# Substitutions in a nanobody against a Desulfarculaceae response regulatory domain

The target, a response regulatory domain-containing protein from Desulfarculaceae: MTQPLILLVEDDEDIAALYGDVLTGEGMELVLCRSREQARNWLHRTQRRPDLVVLDVRLPDGNGLDLCCELGNMGLGQPHQPVLILSAHGDPRMPILCKQAGASEFMDKMEGLDKLLHNVHKLLP

The starting binder, a 126-residue nanobody (VHH): QVQLVESGGGLVQAGDSLRLSCAASGRDFPINTMAWFRQAPGKEREFVAAINGVLGSTYYADSVRGRFTISKDNAKNTVNLRMNSLKSEDTAIYYCAASEIFSVSKASNPANIDYWGQGTQVTVSS

Co-folded model of the target and the binder:
Amino acid sequence: MTQPLILLVEDDEDIAALYGDVLTGEGMELVLCRSREQARNWLHRTQRRPDLVVLDVRLPDGNGLDLCCELGNMGLGQPHQPVLILSAHGDPRMPILCKQAGASEFMDKMEGLDKLLHNVHKLLP
Amino acid sequence: QVQLVESGGGLVQAGDSLRLSCAASGRDFPINTMAWFRQAPGKEREFVAAINGVLGSTYYADSVRGRFTISKDNAKNTVNLRMNSLKSEDTAIYYCAASEIFSVSKASNPANIDYWGQGTQVTVSS
Repeated sequence: MTQPLILLVEDDEDIAALYGDVLTGEGMELVLCRSREQARNWLHRTQRRPDLVVLDVRLPDGNGLDLCCELGNMGLGQPHQPVLILSAHGDPRMPILCKQAGASEFMDKMEGLDKLLHNVHKLLP
Repeated sequence: QVQLVESGGGLVQAGDSLRLSCAASGRDFPINTMAWFRQAPGKEREFVAAINGVLGSTYYADSVRGRFTISKDNAKNTVNLRMNSLKSEDTAIYYCAASEIFSVSKASNPANIDYWGQGTQVTVSS
């Protein structure tokens, strides 16, 4: 069986290490990008599309929701790209903004690793 | 465009130590693992060591385990290979390598390497 491939877009070193450790411990293959630009470049070049994109809203070069929108627009007859949005705690607008951007699900980074794994397993094919 | 530049190669005597460094430039693409490979005359390129710069995990070929140490300086975006107790069979061109994937064990397969340096010669004399 092929390992699931996760694209993690996250610039916080502690979160990237924590999520990276947990996801690889679950047997998943991971690519970490620290900006929207790294993610775009990788996605344009990769021969294997990720099974799930885990994407922080706050990135050093702008809002991650813009990238989420771009992923929806890149669907040239291919299956919908599952996207899990990571958000800061307490933004009440996030459910609406994520739905408008075409995200599959969102979660607060403070909700913990059990929630991360639940969402990841729910969204993986 | 990612570029890898090795330094620190040279001629040393058996039993000596040597430190190789590799500077990575180009931040347009992700680099998650870095590795060293080597190629002795008449042999195929072989894996030496790999490190995941995020997790700090490392992976070594059996032939160098306990003698070589790979480390990464994230602030300088460099990877180092400290080579102790050098033997004549360590003589080779040493190549810096980088991969977009996270697994250090998969980085031991050259097919999983996305970027290669030019190589630096290490010669160990008796």

The site centers on a target strand running from Glu29 to Cys33. On one side lies a helix carrying Ala17, Gly20 and Thr24, and on the other a helix carrying Gln38, Asn41, Trp42 and Arg45. All three of the nanobody's binding loops, CDR1 to CDR3, reach this surface. Residues are numbered sequentially along each chain, without an antibody numbering scheme.

Every structure and every effect on binding here is a computational prediction, not a measurement. Each variant makes one substitution in the baseline, the best design so far, and is compared with it.

## Phe102→Tyr

In the binder's CDR3, Phe102 rests against the target's Gly20, Thr24, Leu30 and Leu32, and forms a backbone-to-backbone hydrogen bond with Leu30. Following Phe102→Tyr, the target is predicted to be bound less tightly than by the baseline.

Tyrosine keeps the same contacts, so they do not explain the loss. Its hydroxyl may be costly to bury in this largely nonpolar patch. Phe102 stays.

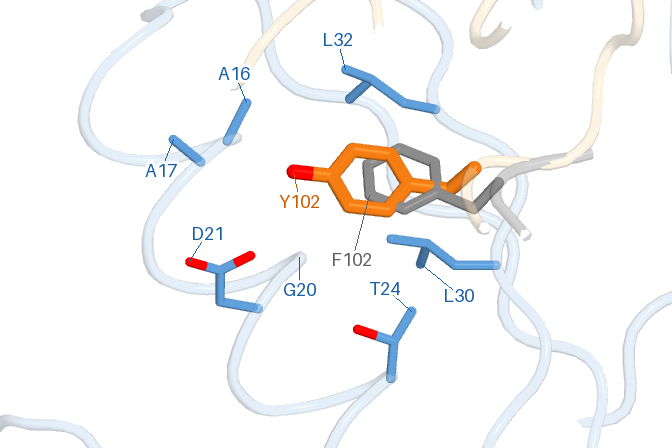
Phe102→Tyr near the target's Gly20, Thr24, Leu30 and Leu32, with the old side chain gray, the new one orange and target residues blue. The close-ups each come from a single predicted structure, whose polar contacts are dashed; the text counts only contacts that most of the models share.

## Glu100→Met

Glu100, also in CDR3, lies against the target's Trp42, hydrogen-bonds to it and forms a salt bridge with Arg45. The binder bearing Glu100→Met performs about like the baseline in the prediction.

Methionine keeps only the packing on Trp42, while the binder's Pro30 gains contact with the target's Gln38. Nonpolar contact apparently makes up for the lost polar bonds, but no more, so the substitution is not kept.

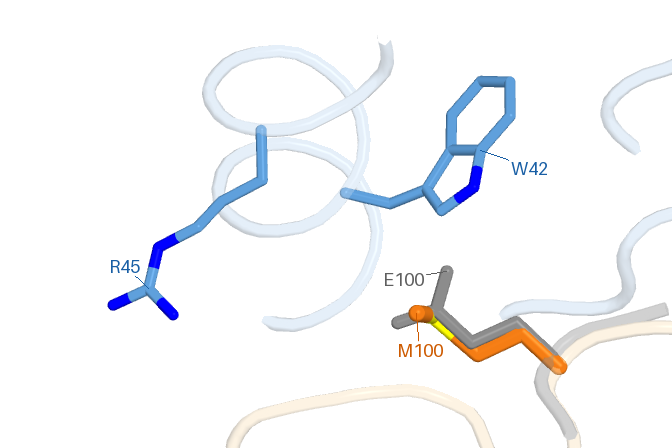
Glu100→Met beside the target's Trp42 and Arg45.

## Glu100→Val

This variant replaces the same glutamate, partner of the target's Trp42 and Arg45, with a short, branched side chain. Introducing Glu100→Val raises the binder's predicted affinity.

Valine packs against both Val31 and Trp42 of the target. In the binder's CDR1, Phe29 now reaches Trp42, and Pro30 trades Val31 for Gln38. A compact hydrophobic group probably lets the loops settle more snugly around the tryptophan. This variant becomes the baseline.

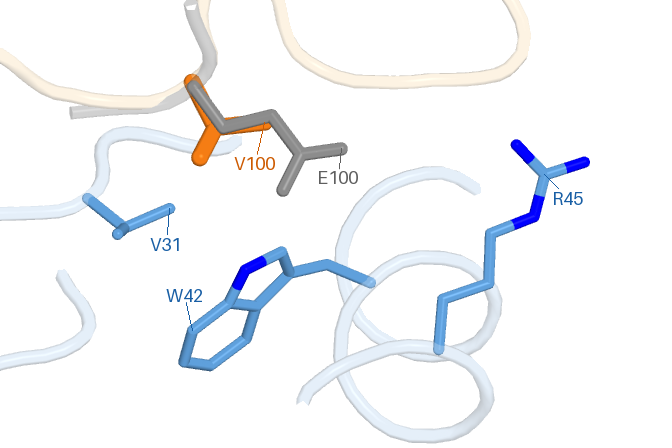
Glu100→Val with the target's Val31, Trp42 and Arg45.

## Val100→Leu

The binder's new Val100 sits against the target's Val31 and Trp42. After Val100→Leu, the binder is expected to show a large loss in affinity.

No reliable bound arrangement emerges, so the new contacts are unknown. Size alone is an unlikely cause, since methionine was tolerated. Leucine branches farther from the backbone than valine and may be unable to bend aside as methionine can. Val100 stays.

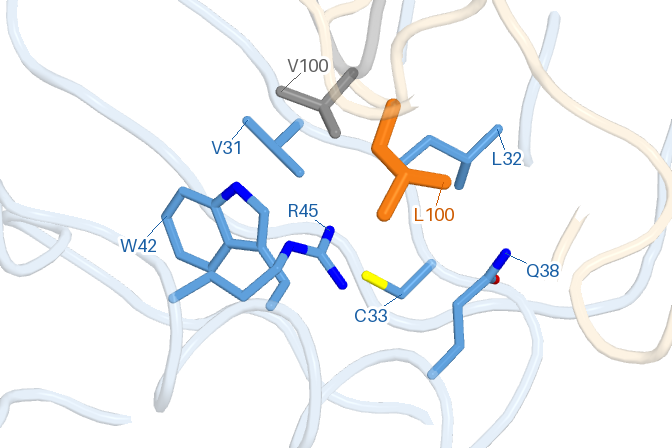
Val100→Leu near the target's Val31, Trp42 and Arg45.

## Ser105→Arg

Ser105 in CDR3 has no consistent contact with the target. Following Ser105→Arg, the modelled complex is about as stable as before.

Arginine finds no lasting partner either, which suggests that this position lies outside the interface. Serine is retained.

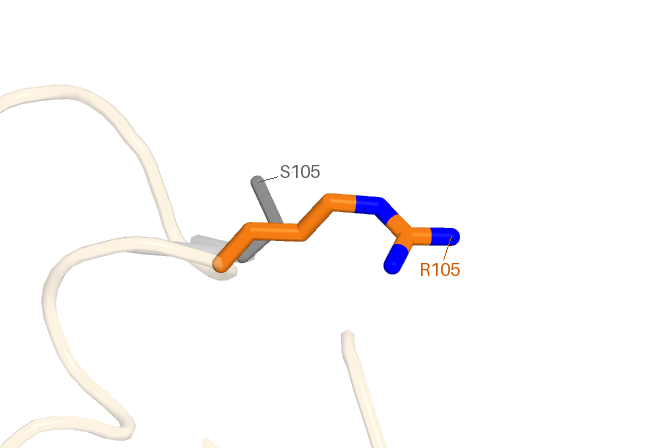
Ser105→Arg, with no target residue close enough to be drawn.

## Asn32→Trp

The binder's Asn32, in CDR1, touches the target's Leu32 and hydrogen-bonds to its backbone. Asn32→Trp greatly weakens predicted binding.

The binder can no longer be placed on the target with confidence. A bulky indole probably cannot fit where a small amide meets the strand, or reproduce its hydrogen bond. Asn32 stays.

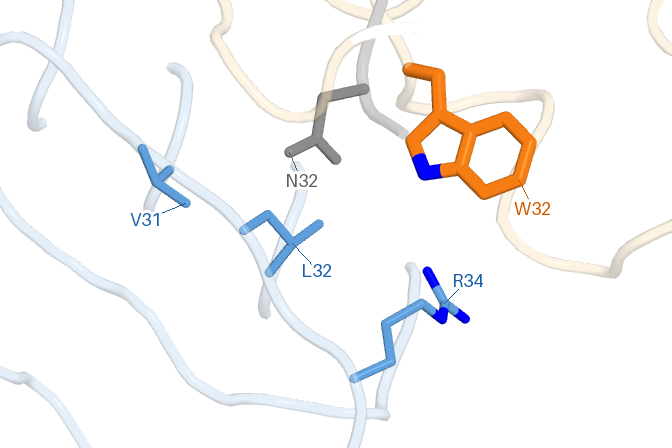
Asn32→Trp near the target's Val31, Leu32 and Arg34.

## Phe29→Gln

Phe29 in CDR1 lies across the target's Asn41, Trp42 and Arg45. With Phe29→Gln, the target is expected to be held more weakly than by the baseline.

Glutamine still touches Asn41 and hydrogen-bonds to its backbone, while its own backbone bonds to Gln38. It loses Trp42 and Arg45, however, and the new polar bonds seem a poor exchange for the ring's broad packing. The substitution is dropped.

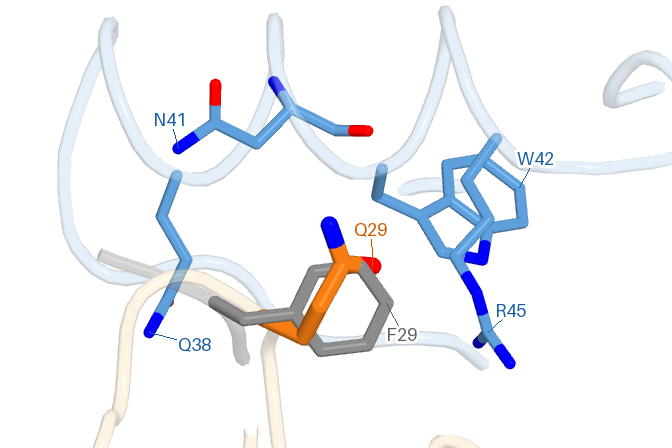
Phe29→Gln with the target's Gln38, Asn41, Trp42 and Arg45.

## Pro30→Trp

The binder's Pro30 nestles among the target's Cys33, Gln38 and Trp42. The binder bearing Pro30→Trp falls far short of the baseline in predicted binding.

The complex has no dependable structure to inspect. Tryptophan may overfill the space between strand and helix, and removing proline may also loosen the loop. Pro30 is retained.

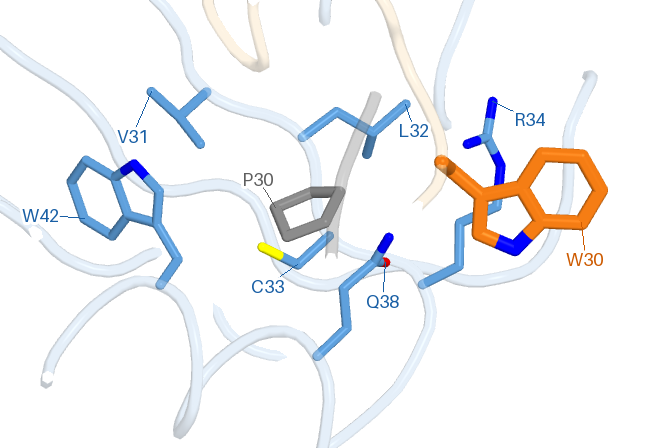
Pro30→Trp near the target's Cys33, Gln38 and Trp42.

## Phe102→Asp

Here a small, charged residue replaces the CDR3 ring that covers the target's Gly20, Thr24, Leu30 and Leu32. Introducing Phe102→Asp lowers the computed affinity.

Aspartate keeps the backbone bond and packing with Leu30 but loses the rest of the patch. The binder's Tyr115 also loses its hydrogen bond to the target's Arg45. Together with the tyrosine variant, this suggests that the patch prefers a large, wholly nonpolar side chain. Phe102 stays.

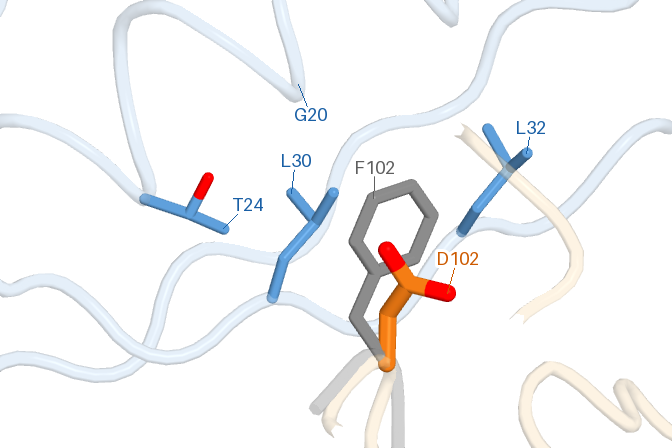
Phe102→Asp with the target's Gly20, Thr24, Leu30 and Leu32.

## Val54→Leu

Val54 in CDR2 touches the target's helix at Ala16 and Ala17. After Val54→Leu, the binder shows a predicted gain in affinity over the baseline.

Leucine keeps both alanine contacts and extends to Glu13. The small alanines probably leave room for a longer side chain to cover more of the helix. The gain comes even though the binder's Lys106 loses its salt bridge to the target's Glu29. Leu54 joins Val100 in the baseline.

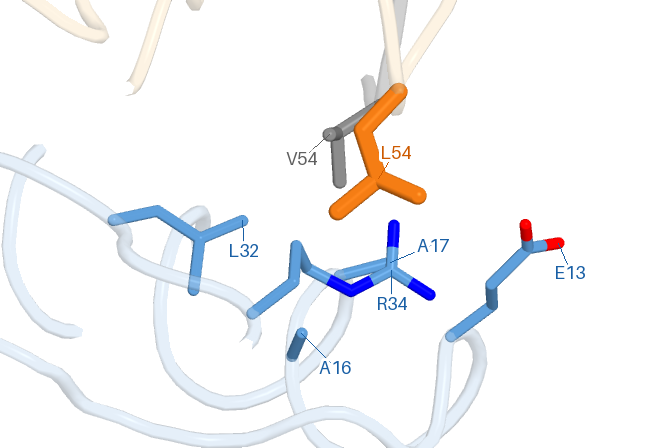
Val54→Leu beside the target's Glu13, Ala16 and Ala17.

## Phe29→Leu

This substitution puts an aliphatic side chain in place of the CDR1 ring lying on the target's Asn41, Trp42 and Arg45. Following Phe29→Leu, the modelled complex is less stable.

Leucine touches the same residues and adds a backbone hydrogen bond to Gln38, while the binder's Asp28 loses its packing on the target's Glu37. These changes do not clearly explain the result. Since glutamine also fared worse, a flat aromatic face may suit this surface best. Phe29 stays.

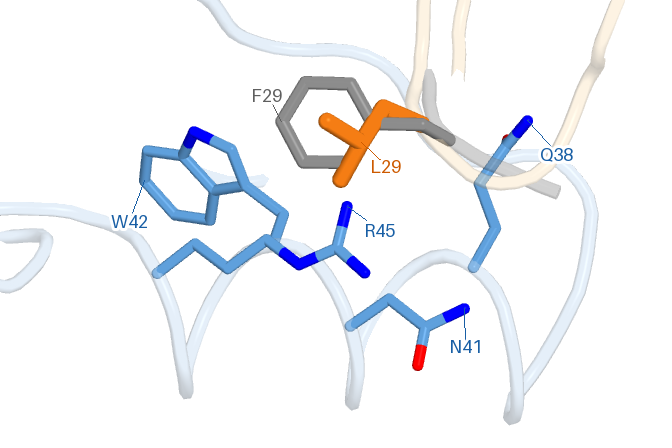
Phe29→Leu with the target's Gln38, Asn41, Trp42 and Arg45.

## Tyr115→Ile

Tyr115, at the end of CDR3, leans on the target's Arg45 and hydrogen-bonds to it. Tyr115→Ile has no clear effect on predicted binding.

Isoleucine makes no persistent contact with the target, so the tyrosine's interaction appears dispensable, perhaps because it competes with water at the edge of the site. With nothing gained, Tyr115 remains.

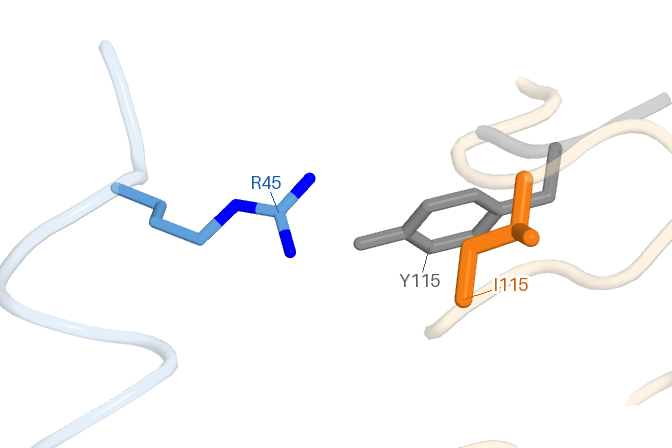
Tyr115→Ile near the target's Arg45.

## Asp28→Asn

The binder's Asp28, in CDR1, touches the target's similarly charged Glu37, and its backbone hydrogen-bonds to Asn41. Following Asp28→Asn, the target is predicted to be bound about as well as by the baseline.

Asparagine preserves both contacts and removes the pairing of like charges. That repulsion was probably weak to begin with. Asp28 is retained.

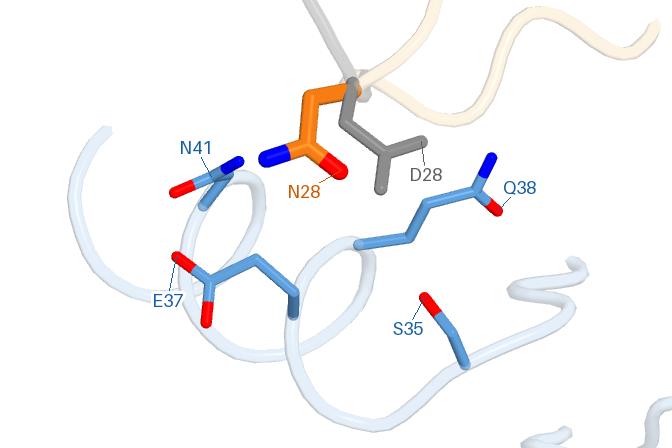
Asp28→Asn near the target's Glu37, Gln38 and Asn41.

## Lys106→Asn

In the current baseline, Lys106 of CDR3 hydrogen-bonds to the target's Gln3. The binder bearing Lys106→Asn is predicted to outperform the baseline.

Asparagine hydrogen-bonds to both Gln3 and Glu29. The rest of the loop engages too: the binder's Ile101 packs on Glu29, and the backbones of Phe102 and Ser103 hydrogen-bond to it. The shorter side chain seems to let CDR3 close around this glutamate. Asn106 is carried into the baseline.

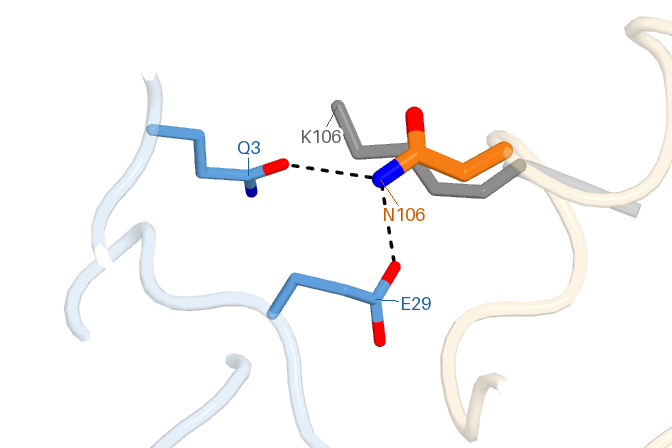
Lys106→Asn with the target's Gln3 and Glu29.

## Leu55→Trp

Leu55 in CDR2 rests on the target's Ala17. Introducing Leu55→Trp sharply lowers the predicted affinity.

Tryptophan keeps Ala17 and also reaches Gly20 and Asp21, but the binder's Phe102 loses contact with the target's Thr24. The indole may intrude on the patch that Phe102 occupies, so its extra contact comes at a neighbor's expense. Leu55 stays.

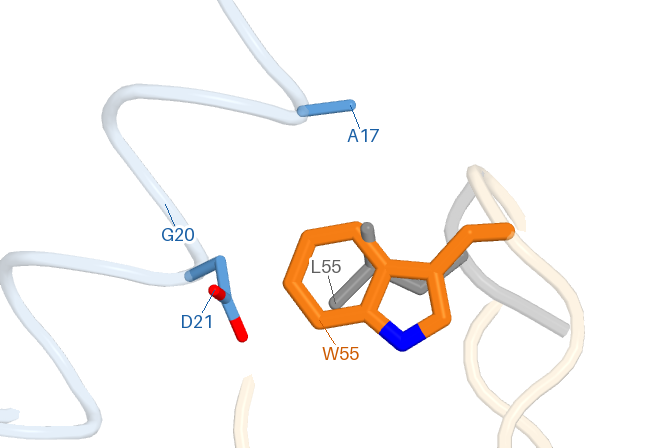
Leu55→Trp beside the target's Ala17, Gly20 and Asp21.

## The final design and what the target favors

The best design combines Glu100→Val, Val54→Leu and Lys106→Asn, and is predicted to bind far better than the starting nanobody, with a confidently modelled interface.

Its sequence: QVQLVESGGGLVQAGDSLRLSCAASGRDFPINTMAWFRQAPGKEREFVAAINGLLGSTYYADSVRGRFTISKDNAKNTVNLRMNSLKSEDTAIYYCAASVIFSVSNASNPANIDYWGQGTQVTVSS

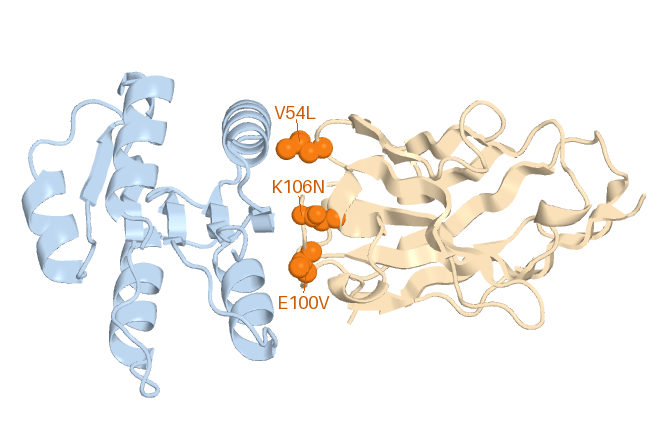
The whole final complex, with the target pale blue, the binder pale orange and the side chains that differ from the start as orange spheres.

The predictions favor close-fitting nonpolar side chains on both sides of the target's strand. Around the target's Trp42, they prefer an aromatic Phe29, a compact Pro30 and a short, branched Val100 in the binder. Toward the other helix, they prefer Phe102 over the target's Gly20, Thr24, Leu30 and Leu32, with leucines at binder positions 54 and 55 against Ala17.

Along the strand, they favor small amides: the binder's Asn32 at the backbone of the target's Leu32, and Asn106 between the target's Gln3 and Glu29. The substitutions tried at binder positions 28, 105 and 115 make little computed difference.

The predictions argue against tryptophan at binder positions 30, 32 and 55, leucine at 100, polar groups at 102 and removal of the ring at 29. Fit appears to matter more here than added bulk or salt bridges.